A nanobody against the RNA-binding protein KhpA

The nanobody covers a face of KhpA, from a Desulfobacteraceae bacterium, built from beta strands and their adjoining loops, and reaches a neighbouring helix. Hydrophobic side chains lie among polar and charged ones on this surface.

Target sequence: MGSIPNLIRTIVEEIVDHPEQIQINEVKSSQVTVIELNIAKEDNGLLIGKKGKVITSLRNIVDAAIGKQGMAGRIYFQIIGL

Starting binder: EVQLQESGGGLVQAGGSLRLSCAASGSISSYDLMGWYRQAPGKQREVVAVIDNDGIMVYVDSVKGRFTISRDNAKNTVYLQMNSLKPEDTAVYYCNVQGSRDILGPEWGKGTLVTVSS

Structure prediction before any mutation:
Amino acid sequence: MGSIPNLIRTIVEEIVDHPEQIQINEVKSSQVTVIELNIAKEDNGLLIGKKGKVITSLRNIVDAAIGKQGMAGRIYFQIIGL
Amino acid sequence: EVQLQESGGGLVQAGGSLRLSCAASGSISSYDLMGWYRQAPGKQREVVAVIDNDGIMVYVDSVKGRFTISRDNAKNTVYLQMNSLKPEDTAVYYCNVQGSRDILGPEWGKGTLVTVSS
Repeated sequence: MGSIPNLIRTIVEEIVDHPEQIQINEVKSSQVTVIELNIAKEDNGLLIGKKGKVITSLRNIVDAAIGKQGMAGRIYFQIIGL
Repeated sequence: EVQLQESGGGLVQAGGSLRLSCAASGSISSYDLMGWYRQAPGKQREVVAVIDNDGIMVYVDSVKGRFTISRDNAKNTVYLQMNSLKPEDTAVYYCNVQGSRDILGPEWGKGTLVTVSS
């Protein structure tokens, strides 16, 4: 799923103070993909945003992109370390 | 809000086995994804295994064939059976759970230490 991880990286790079610490990992089977985002701990507040508005918006965009894929399996997006 | 507690860690010789348990304070049947992660000293936390609500399991390559993730909804517990343990498996192991409405990411346990001696 190269397009969804690239979408996440592109958005998050413009939000955080330490874009060099962004890590995005995929763990896959034939039916399930888990996309994991890890960022610098000091950037947690920037990613969450006021009243969680930034992270909610990110989730909604990623969910829409996942839905467009029409995948036979499932794609989960986890943000590690928040 | 769920609270998670790992157990079953300890000291084991290489080649040995351990079974980790993760007890939840509430029902785990509503979570979409559950997982085990580990963090060795000086390293970042890494995925070990995840299981979804249909029972589909995913493992990191380094543990395939040696580790098995499972869940028991009646006991509100997620397990990691670890066989053929190696010194490089030494780490603090964390469980997590995530529901479809968890915007802020998964809920984490406090961790259990696994030490594998040569």

Numbering is sequential along each chain and follows no antibody scheme. At the start, the binder's CDR1 and framework meet target strand residues including V34, E36, Y76 and Q78. CDR2 covers target V27, V32 and R74, while CDR3 reaches target I48, I55 and R59. Every structure here, and every gain, loss or tie, is computed rather than measured. Each step makes one or more swaps in the current lead, the best binder so far.

Step 1 swaps V to L at position 58, R to G at 101 and G to S at 105. V58 rests on target V27, K28 and V32, R101 has no steady partner, and G105 grazes target R59 and I79. Predicted binding is weaker. L58 adds target S29, but the binder shifts and loses Y37's hydrogen bond to target E36 and D52's salt bridge to target R74, which may outweigh the added packing.

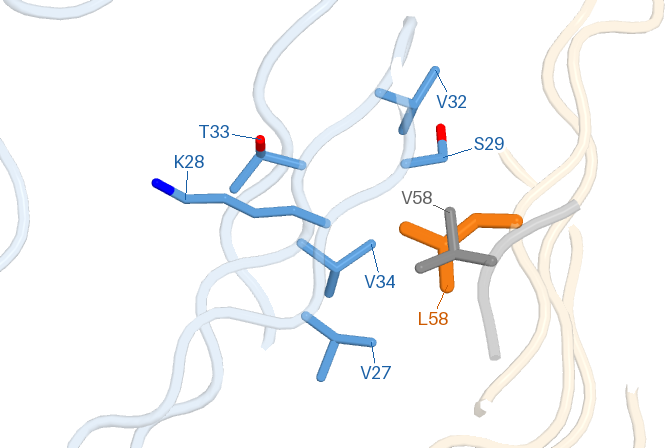
V to L at position 58, with the old side chain gray, the new one orange, and target residues including V27, S29 and V32 blue. Each close-up shows one of several predicted models, with close polar atoms joined by dashes; the discussion ignores those that don't recur across predictions.

Step 2 swaps D to T at position 52, where aspartate pairs with target R74 and lies against target Y76. Predicted affinity is about the same. Threonine packs against target V32 and Y76, so nonpolar contact may compensate for the lost salt bridge. A tie leaves the current lead in place.

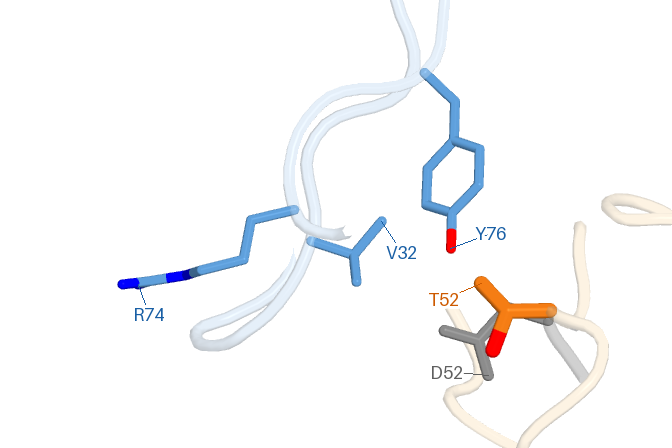
D to T at position 52, beside target V32, R74 and Y76.

Step 3 swaps D to N at position 32, D to T at 54 and L to P at 104. D32 brushes target Y76, D54 forms a salt bridge with target R74, and L104 sits against target I48 and I55. The variant scores far below the current lead. It cannot be placed reliably on the target; losing a charge pair and a hydrophobic contact together is one possible cause.

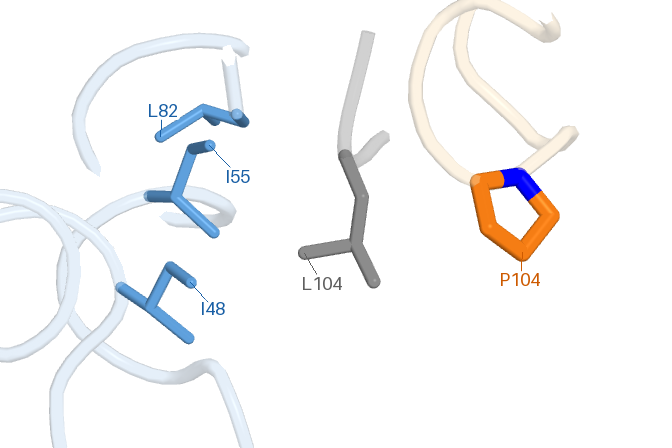
L to P at position 104, laid onto the earlier pose near target I48, I55 and L82.

Step 4 swaps V to L at position 58, R to G at 101 and P to N at 106. V58 covers target V27, K28 and V32, R101 lacks a steady contact, and P106 skims target Q78 and I79. Predicted binding is essentially unchanged. L58 adds target S29 and N106 hydrogen bonds to target Q78, gains perhaps offset by Y37 letting go of target E36.

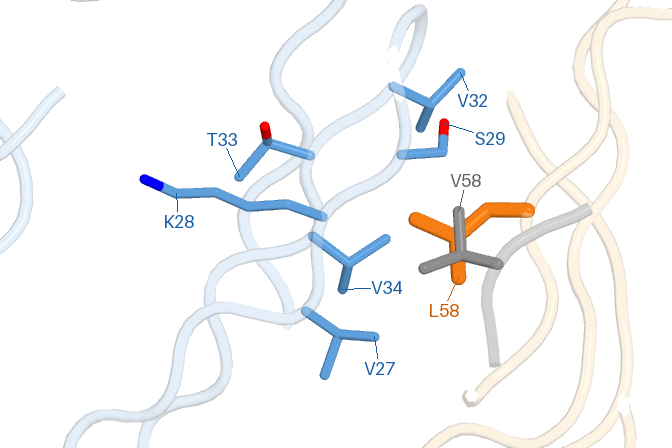
V to L at position 58, among target V27, K28, S29 and V32.

Step 5 swaps D to T at position 52, Q to L at 98 and I to Y at 103. D52 meets target R74 and Y76, Q98 hydrogen bonds to target Q78, and I103 contacts target I55 and, through its backbone, target R59. The design scores level with the current lead. T52, L98 and Y103 lie against target Y76, Q78 and R59 respectively, apparently an even trade of polar bonds for packing.

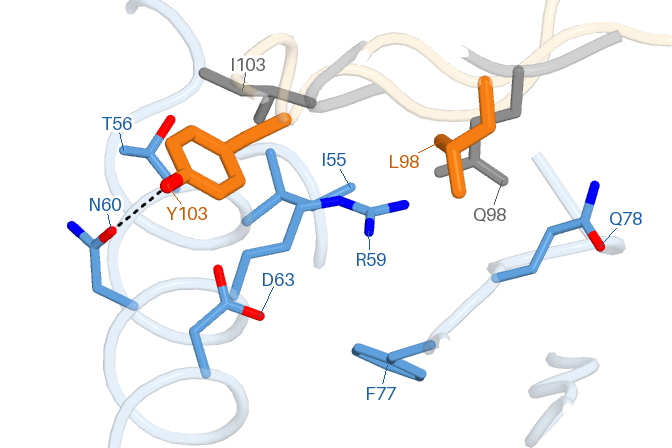
I to Y at position 103 and Q to L at 98, near target I55, R59 and Q78.

Step 6 swaps Y to F at binder position 59, which only grazes target V27. This is expected neither to help nor to hurt. Phenylalanine keeps the same faint contact, suggesting that the hydroxyl contributes little.

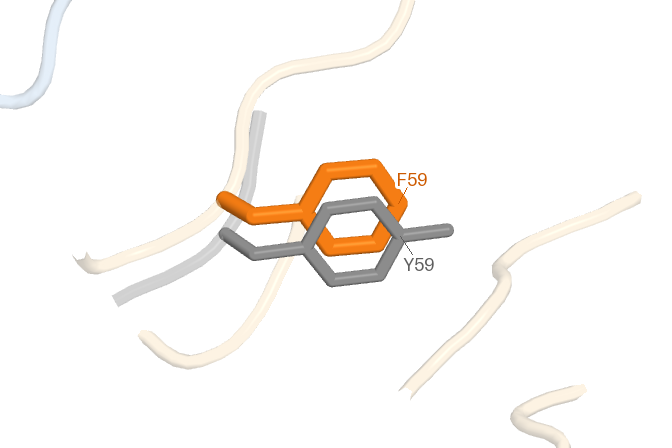
Y to F at position 59, with no target residue close enough to draw.

Step 7 swaps L to M at position 33, V to F at 58 and N to L at 96. L33 lies on target V34, Y76 and Q78, V58 on target V27, K28 and V32, and N96 just reaches target Q78. Predicted affinity is much lower. No dependable pose emerges. A ring may be too bulky at 58, though either companion swap could be responsible.

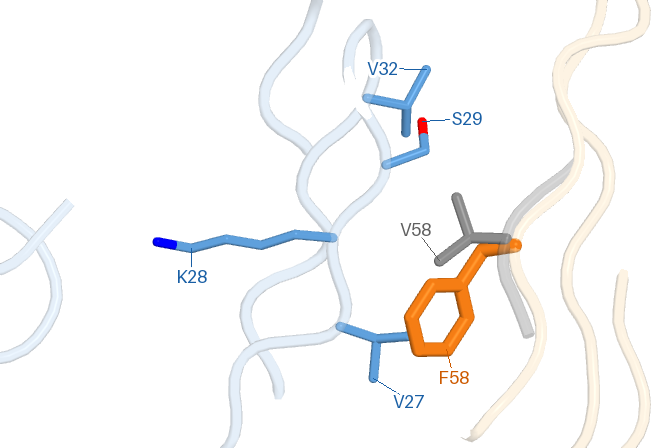
V to F at position 58, laid onto the earlier pose beside target V27, K28, S29 and V32.

Step 8 swaps D to R at position 32, Q to Y at 98 and I to Q at 103. D32 lightly touches target Y76, Q98 bonds to target Q78, and I103 meets target I55 and R59. The variant is predicted to bind about equally well. Y98 hydrogen bonds to target R59 and the backbone of target I79, while Q103 keeps its backbone bond but loses target I55. These changes may cancel.

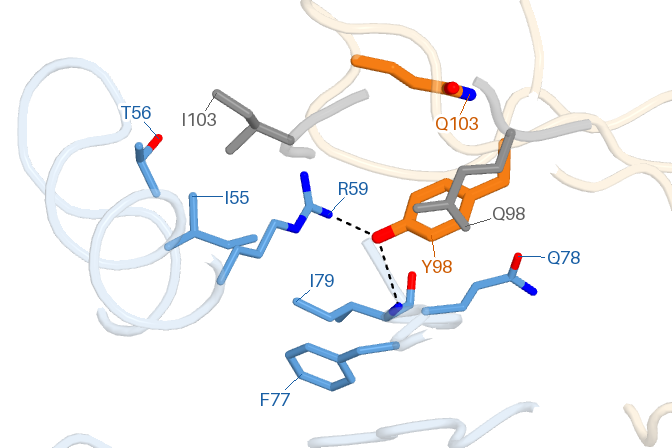
Q to Y at position 98 and I to Q at 103, with target I55, R59, Q78 and I79.

Step 9 swaps D to V at position 32, D to E at 52 and V to Y at 58. D32 skims target Y76, D52 engages target R74 and Y76, and V58 covers target V27, K28 and V32. Predicted binding is far weaker. The complex is too uncertain to read contacts from. As in step 7, a ring at 58 is a suspect, but it is not tested alone.

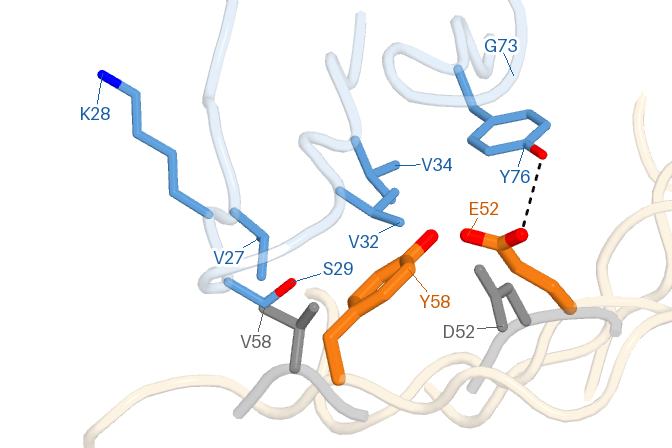
V to Y at position 58 and D to E at 52, near target V27, V32 and Y76.

Step 10 swaps L to E at position 33, Q to R at 98 and I to T at 103. L33 contacts target V34, Y76 and Q78, Q98 bonds to target Q78, and I103 meets target I55 and R59. The combination is expected to hurt greatly. It yields no trustworthy pose, possibly because burying new charges against the strands strips them of water at a high cost.

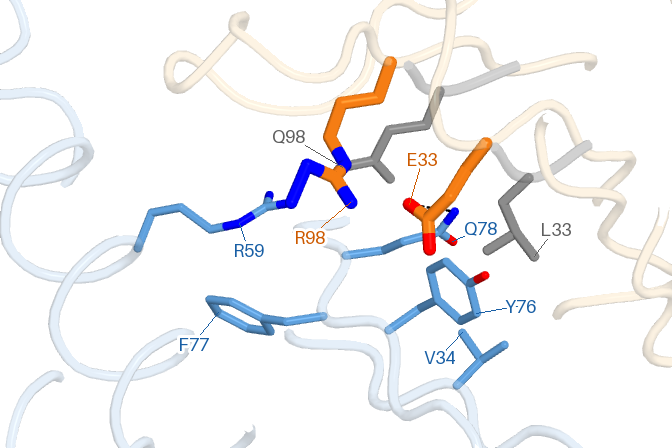
L to E at position 33 and Q to R at 98, with target V34, R59, Y76 and Q78.

Step 11 swaps S to V at position 100, where serine has no lasting target contact. Predicted binding is stronger, and this variant replaces the starting design as the current lead. V100 packs against target Y76 and makes a backbone hydrogen bond to target R59. Nearby, R101 gains a hydrogen bond to target N60 and a salt bridge to target D63, and D102's backbone bonds to target R59. Branched valine restricts the backbone and may settle CDR3 against the helix.

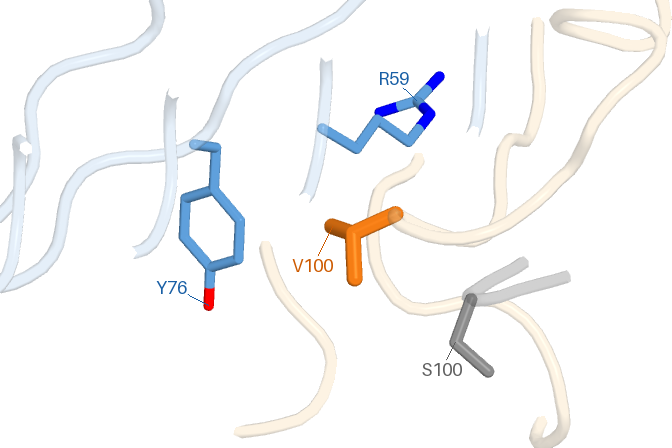
S to V at position 100 beside target R59 and Y76, with the old binder laid onto the new pose.

Step 12 swaps V to L at position 58, where valine now touches target V27, K28 and S29. The design scores below the current lead. Leucine adds target V32, but V100 loses its hold on target R59 and Y76. In this setting, a larger side chain in CDR2 may disturb the fit of CDR3.

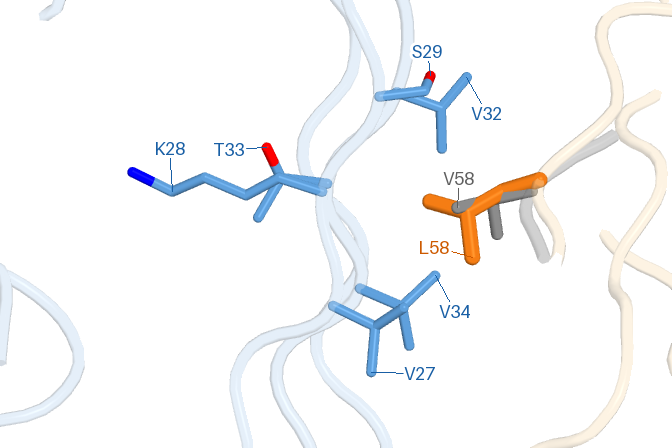
V to L at position 58, against target V27, K28, S29 and V32.

Step 13 swaps M to L at binder position 34, which has no steady partner on the target. Predicted affinity is lower. Leucine has none either, while V58 loses target S29 and I103 loses target I55. Direct contacts at 34 do not explain the result.

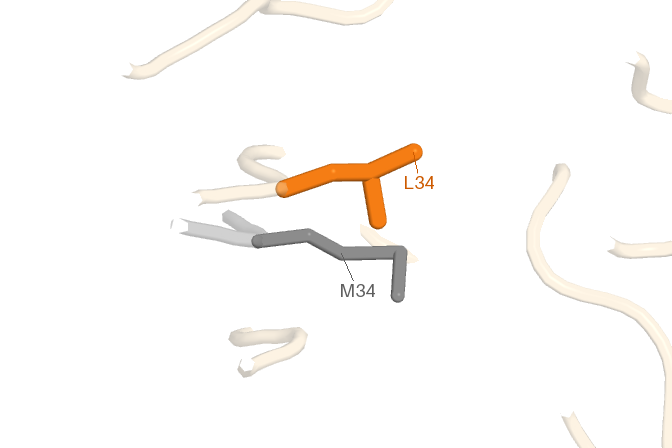
M to L at position 34, with no target residue near enough to show.

Step 14 swaps P to N at position 106, where proline now rests on target I80. The variant is predicted to bind worse. Asparagine merely brushes target I79, and the hydrogen bonds from R101 and D102 to the target helix disappear. It seems to give up proline's packing without finding a polar partner in this pose.

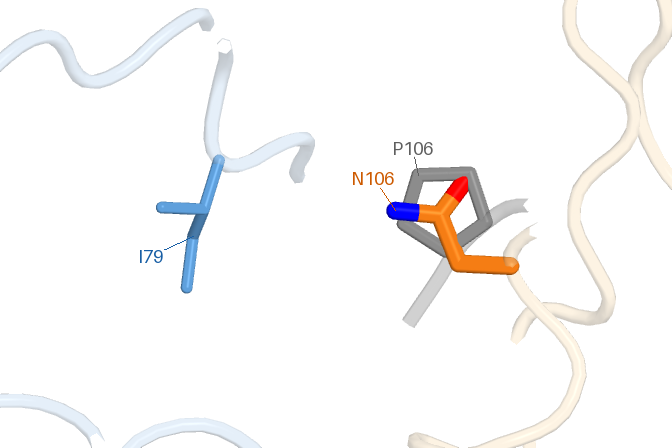
P to N at position 106 near target I79, with the old binder laid onto the new pose.

Step 15 swaps D to T at position 52, V to L at 58 and G to I at 105. D52 bonds to target R74 and Y76, V58 touches target V27, K28 and S29, and G105 grazes target I79 and L82. Together the swaps are expected to hurt. T52 retains packing with target Y76, L58 trades target S29 for V32, and I105 makes little contact. Neither 52 nor D54 now pairs with target R74, which may contribute.

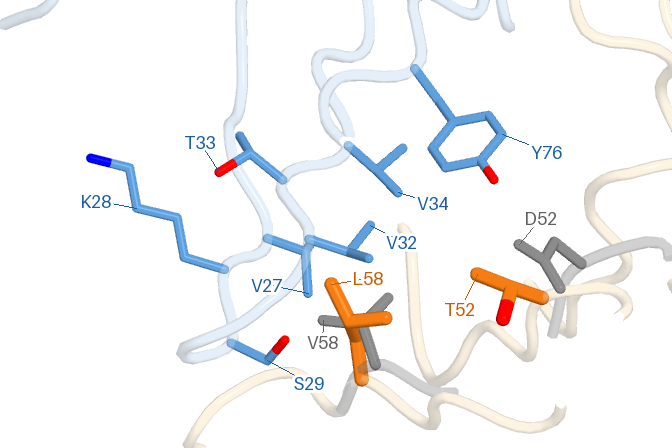
V to L at position 58 and D to T at 52, with target V27, V32 and Y76.

Step 16 swaps Q to L at position 98, D to P at 102 and P to N at 106. Q98 bonds to and lies against target Q78, D102's backbone bonds to target R59, and P106 rests on target I80. Predicted affinity is higher, and all three swaps join V100 in the current lead. The pose shifts, and N106 hydrogen bonds to target Q78 and the backbone of target I79 while touching target L82. L98 and P102 make little contact, but framework Y37, Q44 and R45 gain packing. Since N106 alone is unfavorable in step 14, its companions probably allow a loop shape that suits its amide.

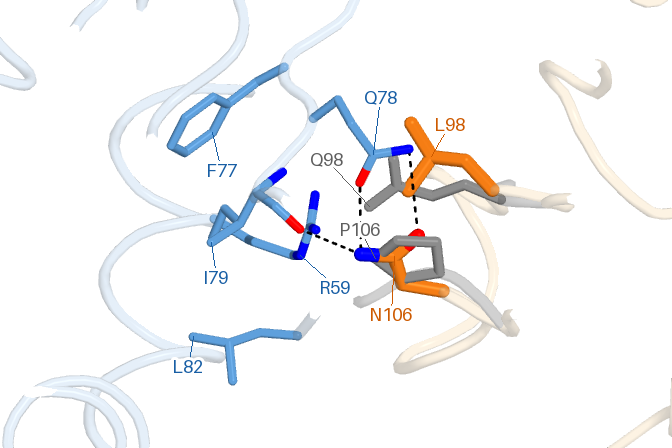
P to N at position 106 and Q to L at 98 near target Q78, I79 and L82, with the old binder laid onto the new pose.

Step 17 swaps N to Y at position 106, where asparagine bonds to target Q78 and I79 and touches target L82. Predicted binding is much weaker. Tyrosine packs against target I55 and L82 without those hydrogen bonds, and W108 loses target Q78 and G81. A large ring apparently cannot replace a compact amide paired with the strand.

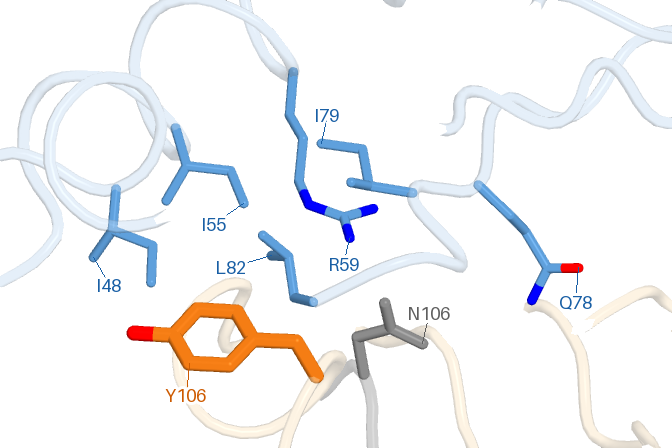
N to Y at position 106, among target I55, Q78, I79 and L82.

Step 18 swaps M to L at position 34, M to T at 57 and V to L at 58. M34 has no steady contact, M57 skims target S29, and V58 covers target V27, K28 and V32. The design scores above the current lead and replaces it. L58 adds target S29 and L98 settles against target Y76 as D52 leaves it, while L34 and T57 remain largely unengaged. The swaps at 34 and 58 each lower predicted affinity alone in an earlier lead, so the shifted pose or T57 may change their effect.

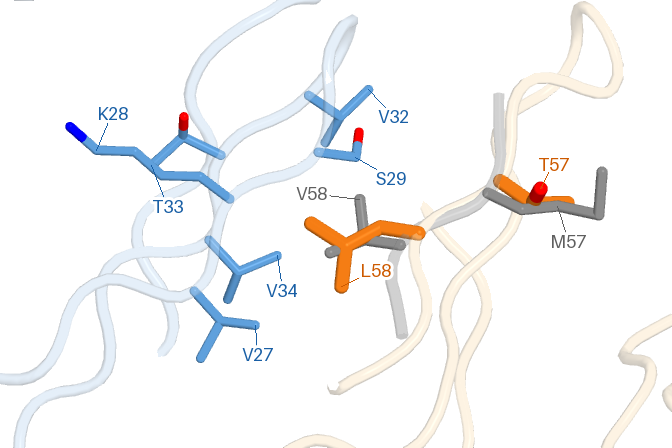
V to L at position 58 and M to T at 57, beside target V27, K28, S29 and V32.

Step 19 swaps L to I at position 33, V to G at 100 and R to N at 101. L33 lies on target Y76, V100 now packs against target D63, and R101 grazes that same residue. The variant is predicted to bind far worse. I33 keeps target Y76, but G100 and N101 hold no steady contact, and Y37 and W108 lose packing with target Q78. Glycine may loosen CDR3, although its effect is not isolated.

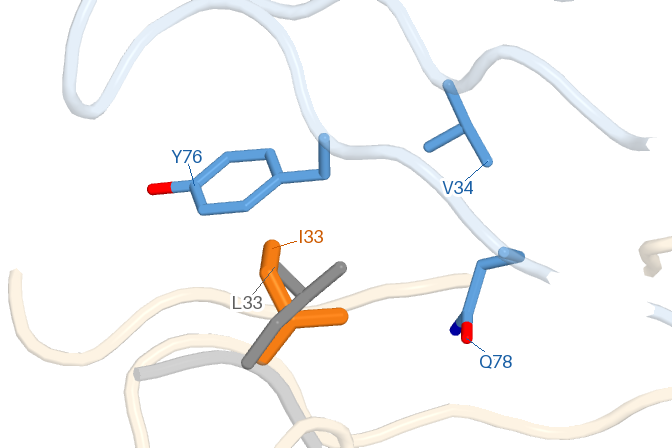
L to I at position 33, near target V34, Y76 and Q78.

The best design comes from step 18 and is predicted to bind far better than the start, with a confidently modelled interface. It carries L34, T57, L58, L98, V100, P102 and N106.

Final binder: EVQLQESGGGLVQAGGSLRLSCAASGSISSYDLLGWYRQAPGKQREVVAVIDNDGITLYVDSVKGRFTISRDNAKNTVYLQMNSLKPEDTAVYYCNVLGVRPILGNEWGKGTLVTVSS

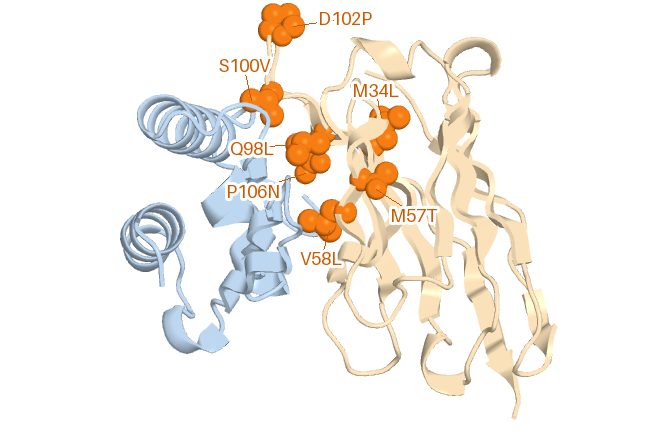
The whole final complex, with the target pale blue, the binder pale orange and side chains that differ from the start as orange spheres.

The predictions favor a binder anchored around target Q78 to L82. Binder Y37, N96 and N106 hydrogen bond to target Q78, N106 also bonds to the backbone of target I79 and L82, and Y37, R45 and W108 pack against target I80. Position 106 favors a small amide when L98 and P102 accompany it, and valine at 100 is the only swap expected to help on its own. Aliphatic side chains suit much of the remaining surface: L33 and L98 on target Y76, and V47, I56 and valine or leucine at 58, depending on context, over target V27 to V32. The salt bridge from binder position 52 appears dispensable.

The predictions argue against tyrosine at 106 and, less certainly because the swaps come in groups, against rings at 58, charges at 33 and 98, glycine at 100 and proline at 104. They favor modest hydrophobic packing that leaves CDR3 able to hydrogen bond along the target strand.